Q: What is the target, and how does the starting binder sit on it?

A: The target is a LytR/AlgR family response regulator transcription factor from Gammaproteobacteria, and the chain shown may be only one domain of it. All structures and binding effects here come from computation, not from measurement.

Target sequence: MEYKLAQSSQKQTPKALTLNSSGKREKVSTLDIFYCKASGDYVELYLKDKQMKLFSGSLKKLESELPSTFLRVHRSYLVNLDQVQSLISEAGGGNLIMSNDEQVPVSRRLMPSVRSAVS

Starting binder: MSPEDEARVRRVLDEFMAEARADGATEPVTDDELEFYREFWPELRAMSDEQWALFVRLLRERQ

Co-folded model of the target and the binder:
Amino acid sequence: MEYKLAQSSQKQTPKALTLNSSGKREKVSTLDIFYCKASGDYVELYLKDKQMKLFSGSLKKLESELPSTFLRVHRSYLVNLDQVQSLISEAGGGNLIMSNDEQVPVSRRLMPSVRSAVS
Amino acid sequence: MSPEDEARVRRVLDEFMAEARADGATEPVTDDELEFYREFWPELRAMSDEQWALFVRLLRERQ
Repeated sequence: MEYKLAQSSQKQTPKALTLNSSGKREKVSTLDIFYCKASGDYVELYLKDKQMKLFSGSLKKLESELPSTFLRVHRSYLVNLDQVQSLISEAGGGNLIMSNDEQVPVSRRLMPSVRSAVS
Repeated sequence: MSPEDEARVRRVLDEFMAEARADGATEPVTDDELEFYREFWPELRAMSDEQWALFVRLLRERQ
């Protein structure tokens, strides 16, 4: 009981991410985010139903605001492990296949830790 | 820093640039990405602050 209570009361992160644009504030459920891709000054959030939204900030900032189920697998990609279907190993790295069949590259040096995290 | 330390930094930089090119990266490496690489790349993590400063300076000169 104590061990489980300690786990359940351990770090809680918001289940929603707040986006701000043009005077509008929007909340996005983190359960709906499949992966994040850094692109110039923004991070693209790829959501269920083929939706994409922009986050103003860095992948490092996103890591601090998202649940621990999100893992950085590449200099430009942060993935929701709960949405990963499979991992394909290739020479020079790999690719994650997301549950919506989109692919995310994995840096070669991170393959051991990513393989462990998805197994 | 010693000439040996500097030579090692330059060698590590060459390896870093080669790996980034193989990864298909065409954009300059951002400070956020550098912090990320330093966390898991042993040769970068082992650098002293002085070596790291040289590494970053040389990287920016090549980009």

The modelled site is rich in positive charge: target residues K60, R72, R75, R108 and R109, with H74 and L110 among them. The binder answers with acids. On its first helix, E19 pairs with R108 and R109. On its second, D32 pairs with R72, E33 with R75 and E35 with K60. F36 lies against R72, H74, R75 and L110, F40 against R109 and L110, and W41 against R109. In the loop between the helices, D23 hydrogen-bonds to H74, while the backbones of E27 and P28 bond to R75. This design is the first reference.

Q: Trial 1. Is the interaction with the target likely to be reinforced by V29Y+D32N+E35W?

A: No, it is likely undermined, and by a wide margin; the reference stays. Loop residue V29 only grazes target R75. On helix 2, D32 pairs with R72 and also bonds to the backbone of K60, while E35 pairs with K60. The variant gets no reliable placement, so its new contacts are unknown. Losing two negative charges beside basic residues may contribute.

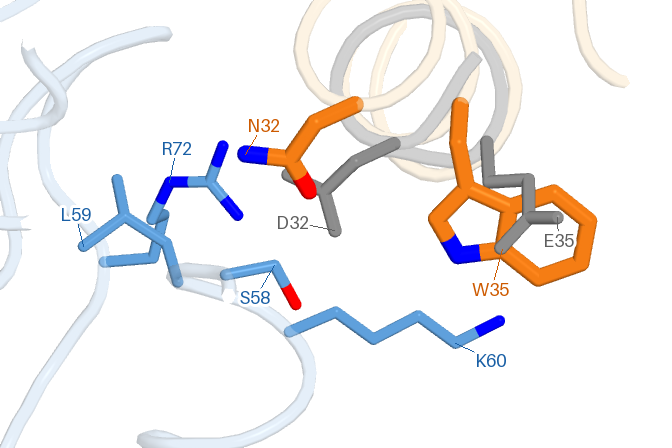
Close-up of D32N and E35W, with old side chains gray, new ones orange, and target residues S58, L59, K60 and R72 blue. These views use one predicted model apiece and draw its polar contacts as dashes; only those that persist from model to model count as bonds in the text.

Q: Trial 2. Kindly let me know what you would expect A25Y+F36Y+W41E to do to the strength of binding, if anything.

A: Probably weaken it, by a large predicted margin, so the reference is kept. A25, in the loop, rests on target R75; F36, on helix 2, covers R72, H74, R75 and L110; W41, just after that helix, lies on R109. The model cannot place the variant with confidence. Adding polarity at F36 and removing the W41 aromatic may cost nonpolar contact, but the edits are not separated.

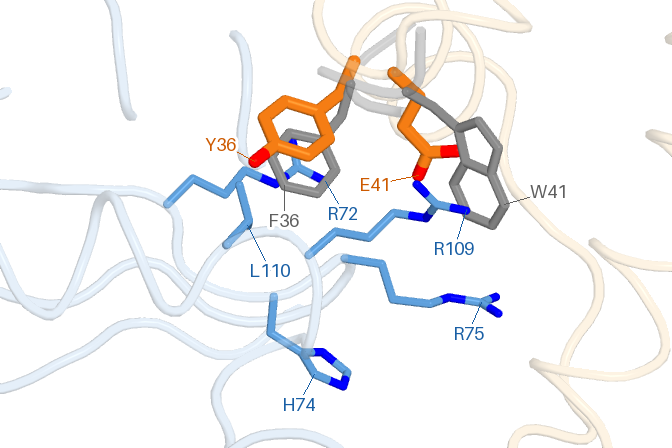
Close-up of F36Y and W41E, the variant laid onto the earlier design's pose, with target residues R72, H74, R75, R109 and L110.

Q: Trial 3. True or false: E27S+D32N+E43R would boost the binder's affinity for the target.

A: False; predicted affinity goes down sharply, and the reference is unchanged. E27 bonds to target R75 through its backbone, D32 pairs with R72, and E43, at helix 3, lies at the edge of R109. No trustworthy pose emerges for the variant. One plausible factor is charge: N32 is neutral, and R43 would bring a positive charge towards a positive R109.

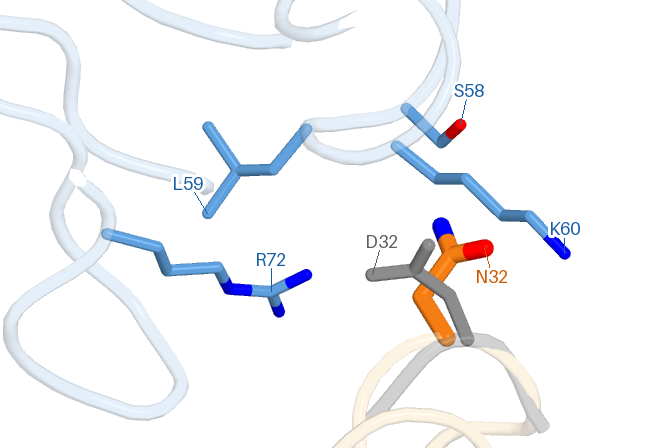
Close-up of D32N, the variant laid onto the earlier design's pose, with target residues S58, L59, K60 and R72.

Q: Trial 4. Say whether E33D hurts or helps the binder's binding to the target.

A: It helps, by a clear predicted step, and D33 is carried into the new reference. On helix 2, E33 pairs with target R75 and lies against it. The shorter D33 keeps both contacts and also pairs with R72, while neighbouring E35 now lies against K60. The acid seems to serve two arginines better at this length.

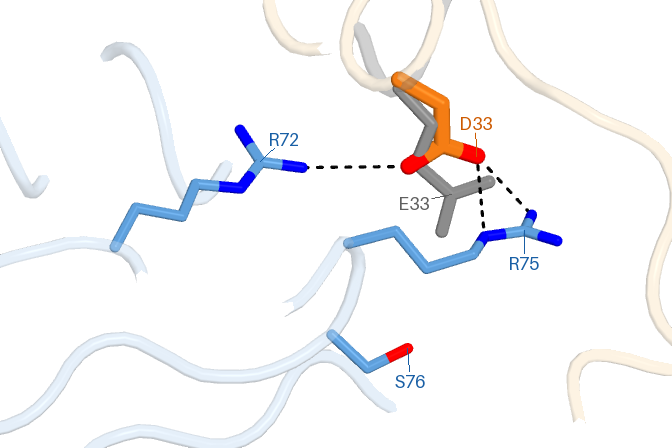
Close-up of E33D with target residues R72, R75 and S76.

Q: Trial 5. Is the E27R+E39R variant worth pursuing for binding?

A: Yes, it is predicted to bind better, by a clear step, and both arginines join the reference. In the loop, R27 keeps the backbone bond to target R75, while its side chain bonds to R75's backbone and to S76. On helix 2, E39 had no steady contact; R39 pairs with E63. Both arginines also come near like-charged R72, so the new bonds presumably outweigh some repulsion. The trial does not say which edit matters more.

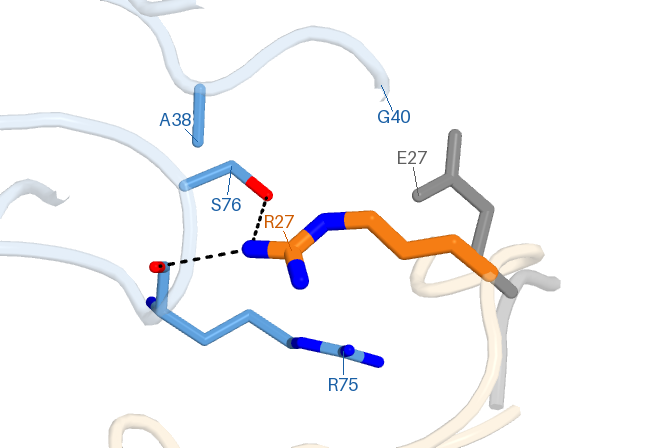
Close-up of E27R with target residues A38, G40, R75 and S76.

Q: Trial 6. Is the interaction with the target likely to be reinforced by E19D+R27Y?

A: No, likely undermined, and heavily; the reference stands. On helix 1, D19 still pairs with target R108 but loses R109, which E15 picks up instead. In the loop, Y27 keeps its bonds to R75 and S76 and sheds the like charge, though F40 no longer touches R109. These modest exchanges do not readily explain so large a predicted drop.

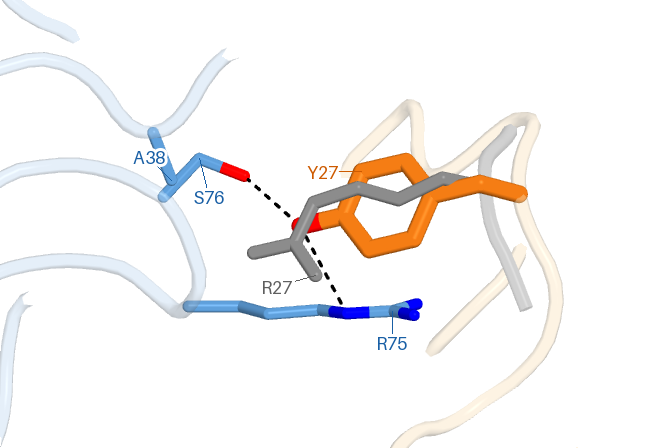
Close-up of R27Y with target residues A38, R75 and S76.

Q: Trial 7. Kindly let me know what you would expect E19D+V29F+F40G to do to the strength of binding, if anything.

A: Probably weaken it, by a large predicted margin, leaving the reference as it was. D19 keeps both pairings, with target R108 and R109, and F29 now lies on R75. At position 40, on helix 2, the phenylalanine covers R109 and L110, whereas glycine only brushes R109. That lost nonpolar surface is a reasonable suspect, though the trial does not isolate it.

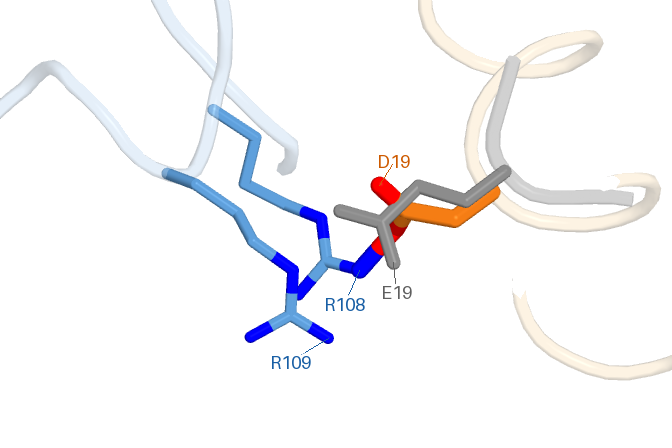
Close-up of E19D with target residues R108 and R109.

Q: Trial 8. True or false: F16V+E19D+V29F would boost the binder's affinity for the target.

A: True; predicted affinity goes up by a large margin, and all three edits enter the reference. Position 16, on helix 1, has no steady target contact before or after. D19 leaves R108 and R109 to bond with S107 and, through its backbone, H74; E15 takes up R109. D23 moves its bond to Y77. F29 gains contact with R75, where an aromatic ring can sit well against an arginine. The gain belongs to the set, not to any one edit.

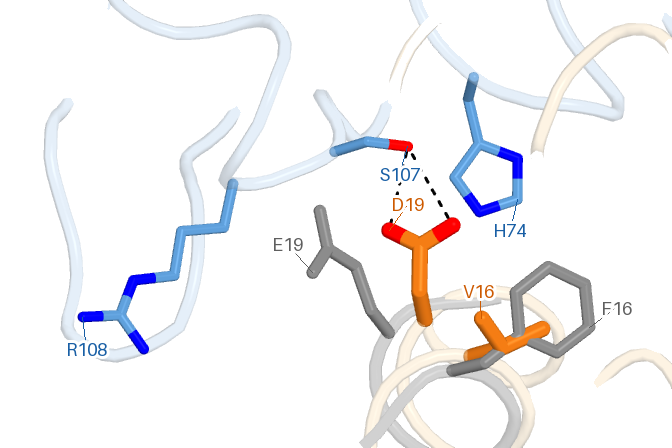
Close-up of F16V and E19D, the old binder laid onto the new pose, with target residues H74, S107 and R108.

Q: Trial 9. Say whether E43Q hurts or helps the binder's binding to the target.

A: It hurts, severely by prediction, and E43 stays in the reference. At helix 3, E43 pairs with target R109; Q43 has no steady contact. E15 loses its own pairing with R109, and D19 its bonds to H74 and S107, although D23 gains S107. Since this edit stands alone and glutamine is uncharged, the lost negative charge is the likely cause.

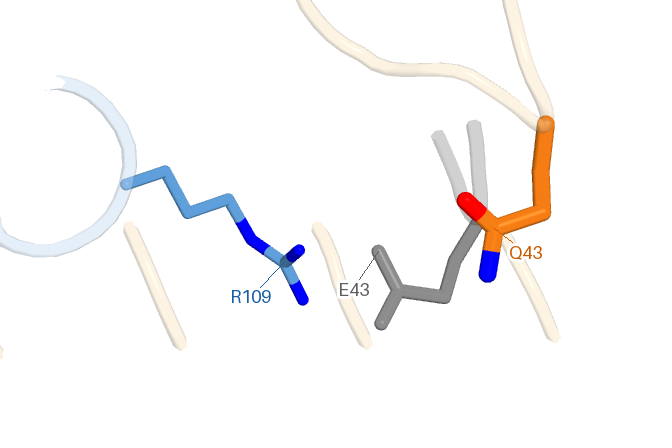
Close-up of E43Q with target residue R109.

Q: Trial 10. Is the D23M variant worth pursuing for binding?

A: No, it is predicted to bind much worse, and the reference keeps D23. This loop aspartate hydrogen-bonds to target Y77; M23 instead lies against H74 and P105. Elsewhere D33 gains a pairing with R72 and F40 a contact with R109, so the loss is not a simple matter of fewer contacts. Methionine cannot replace the polar bond, which may be what counts.

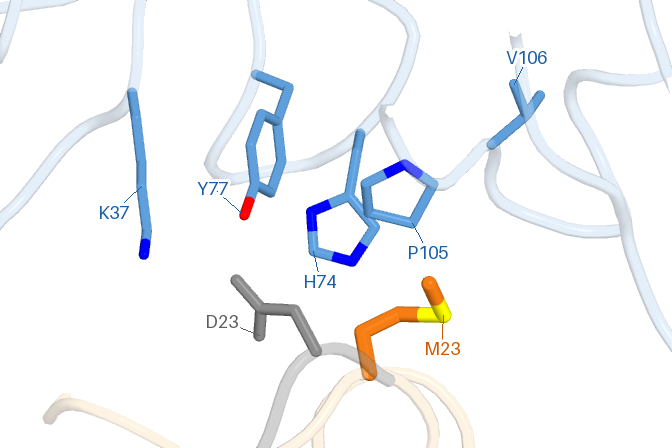
Close-up of D23M with target residues K37, H74, Y77, P105 and V106.

Q: Trial 11. Is the interaction with the target likely to be reinforced by F29Y?

A: No, likely undermined, and strongly; F29 remains in the reference. Either ring lies on target R75, so the direct contact does not explain the result. Around it, D19 loses its bond to H74, A20 its contact with R75, and D23 its bond to Y77, while D32 and D33 gain contacts with K60 and R72. The added hydroxyl may be poorly tolerated here, but that is tentative.

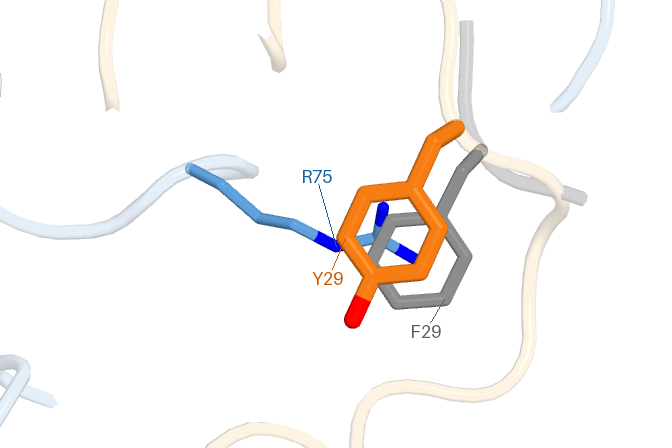
Close-up of F29Y with target residue R75.

Q: Trial 12. Kindly let me know what you would expect D32E+Y37F to do to the strength of binding, if anything.

A: Probably weaken it, by a large predicted margin; the reference is retained. Both positions are on helix 2. E32 keeps the pairing with target R72 and adds contact with K60, and F37 still rests on R75, so neither local change accounts for the drop. Further away, E15 loses R109 and D19 loses H74 and S107, which may matter more.

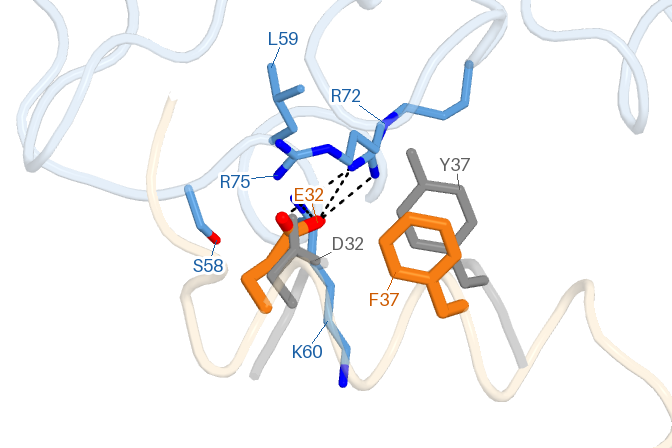
Close-up of D32E and Y37F with target residues S58, L59, K60, R72 and R75.

Q: Trial 13. True or false: E15L+A22G+D32A would boost the binder's affinity for the target.

A: False; predicted affinity goes down a great deal, and the reference does not change. E15 pairs with target R109 and D32 with R72. L15 merely skims R108, and A32 has no steady contact. At loop position 22, alanine and glycine alike lie only at the fringe of H74 and P105. Removing two acids that face arginines is the likeliest reason, with their shares unresolved.

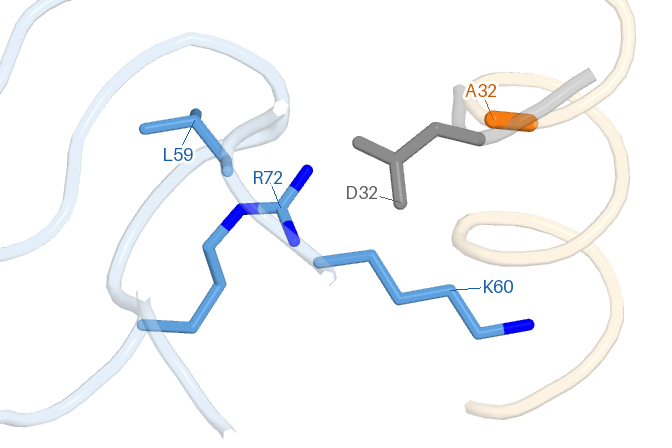
Close-up of D32A with target residues L59, K60 and R72.

Q: Trial 14. Say whether D19E+R27W+D32N hurts or helps the binder's binding to the target.

A: It hurts, badly by prediction, so the reference carries on. E19 returns to target R109 and gives up H74 and S107. W27 loses every steady contact R27 had with A38, R75 and S76. N32 swaps its pairing with R72 for the backbone of L59. The binder also shifts on the target. Tryptophan cannot supply arginine's charge or its several hydrogen bonds, a likely but unisolated factor.

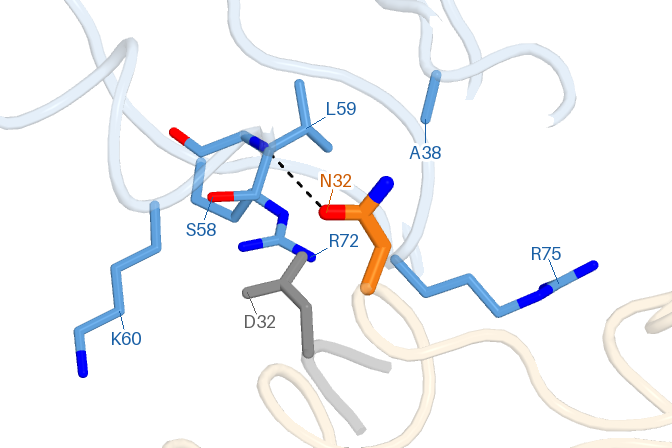
Close-up of D32N with target residues A38, S58, L59, K60, R72 and R75.

Q: Trial 15. Is the F29L+F36A+W41I variant worth pursuing for binding?

A: No, it is predicted to bind much worse, and the reference holds. F29 lies on target R75; F36 spans R72, H74, R75 and L110; W41 touches S107 and R109. The model finds no dependable pose for the variant. All three edits remove an aromatic ring, and F36A also removes much bulk, so lost contact surface is a fair inference.

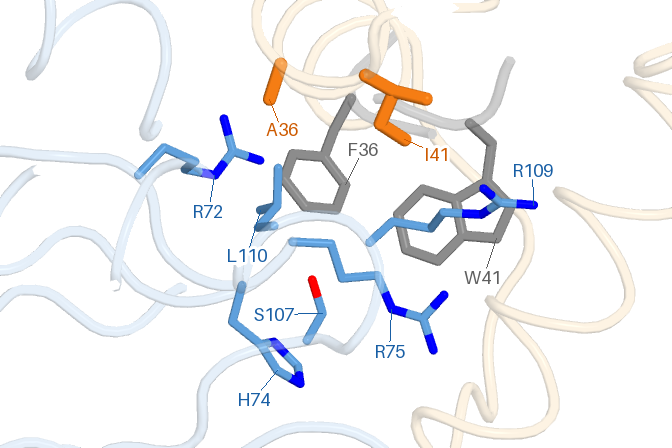
Close-up of F36A and W41I with target residues R72, H74, R75, S107, R109 and L110.

Q: Trial 16. Is the interaction with the target likely to be reinforced by R27Y+E35V?

A: No, likely undermined, by a wide margin; the reference is untouched. Y27 keeps contact with target R75 and S76 but loses A38 and the side-chain bond to R75's backbone. V35 drops E35's pairing with K60, as an uncharged side chain must. The binder shifts, and E15 loses R109. The two edits cannot be told apart.

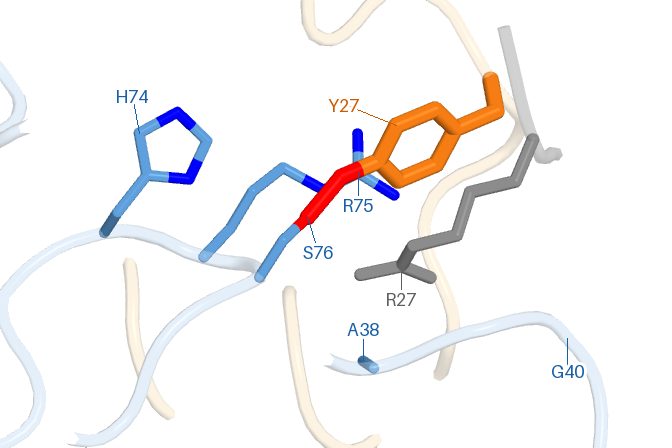
Close-up of R27Y with target residues A38, G40, H74, R75 and S76.

Q: Trial 17. Kindly let me know what you would expect R27W+F29W+E43Y to do to the strength of binding, if anything.

A: Probably weaken it, again by a large predicted margin, with the reference kept. W27 has no steady target contact, W29 scarcely reaches R75, and Y43 loses the pairing with R109. The binder shifts, and D19 and E15 lose their contacts too. Larger rings do not make up for the missing charges here, though no single edit can be blamed.

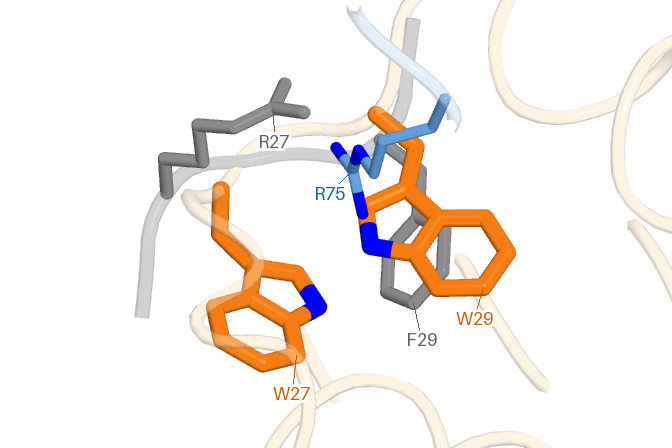
Close-up of R27W and F29W, the old binder laid onto the new pose, with target residue R75.

Q: Trial 18. Say whether D33Y hurts or helps the binder's binding to the target.

A: It hurts, severely by prediction, and D33 stays. Y33 still lies on target R75 and bonds to S76, but cannot form D33's salt bridge with R75. D23 takes over that pairing as the binder shifts, while E15 loses R109 and D19 loses H74 and S107. The lost acid is the probable trigger, since this edit stands alone.

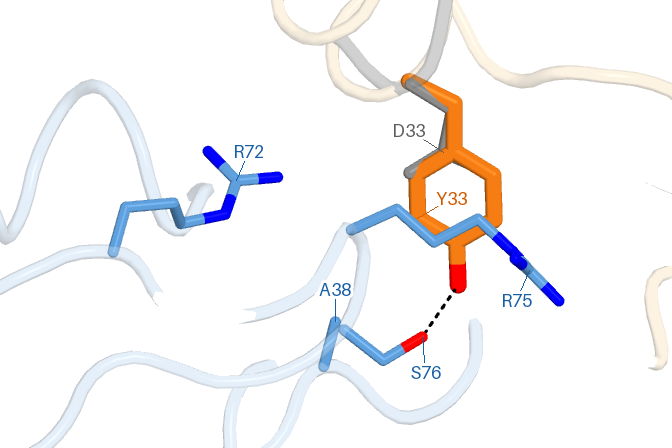
Close-up of D33Y with target residues A38, R72, R75 and S76.

Q: Which design is the overall best, and what does it contain?

A: It is the reference set in trial 8, predicted to bind far better than the start. It carries F16V, E19D, E27R, V29F, E33D and E39R.

Final binder: MSPEDEARVRRVLDEVMADARADGATRPFTDDDLEFYRRFWPELRAMSDEQWALFVRLLRERQ

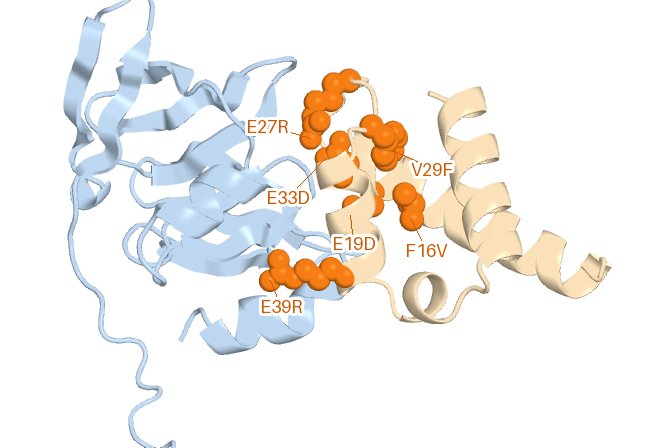
The whole final complex, target pale blue and binder pale orange, with side chains that differ from the start as orange spheres.

Q: What does this target want from a binder?

A: The predictions favor acids facing its basic patch. The clearest cases are position 33, where aspartate beats both glutamate and tyrosine, and position 43, where glutamate beats glutamine; each was tested alone. Acids at 15, 32 and 35 look useful too, but their replacements were tried only alongside other edits. At 19, aspartate appears in both winning and losing sets, so its value depends on its company.

In the loop, position 23 favors aspartate over methionine, and position 29 favors phenylalanine over tyrosine, both tested alone. Arginine at 27, bonded to R75 and S76, and at 39, paired with E63, arrived together in a better design; tyrosine and tryptophan at 27 appeared only in losing sets. Aromatics at 36, 40 and 41 probably supply the nonpolar contact, though no trial isolates them.

What to avoid, then, is neutralizing the acids that face arginines, or trading the loop's polar contacts for bulk. Positive charge is best kept for places where it finds a partner, as R39 does with E63.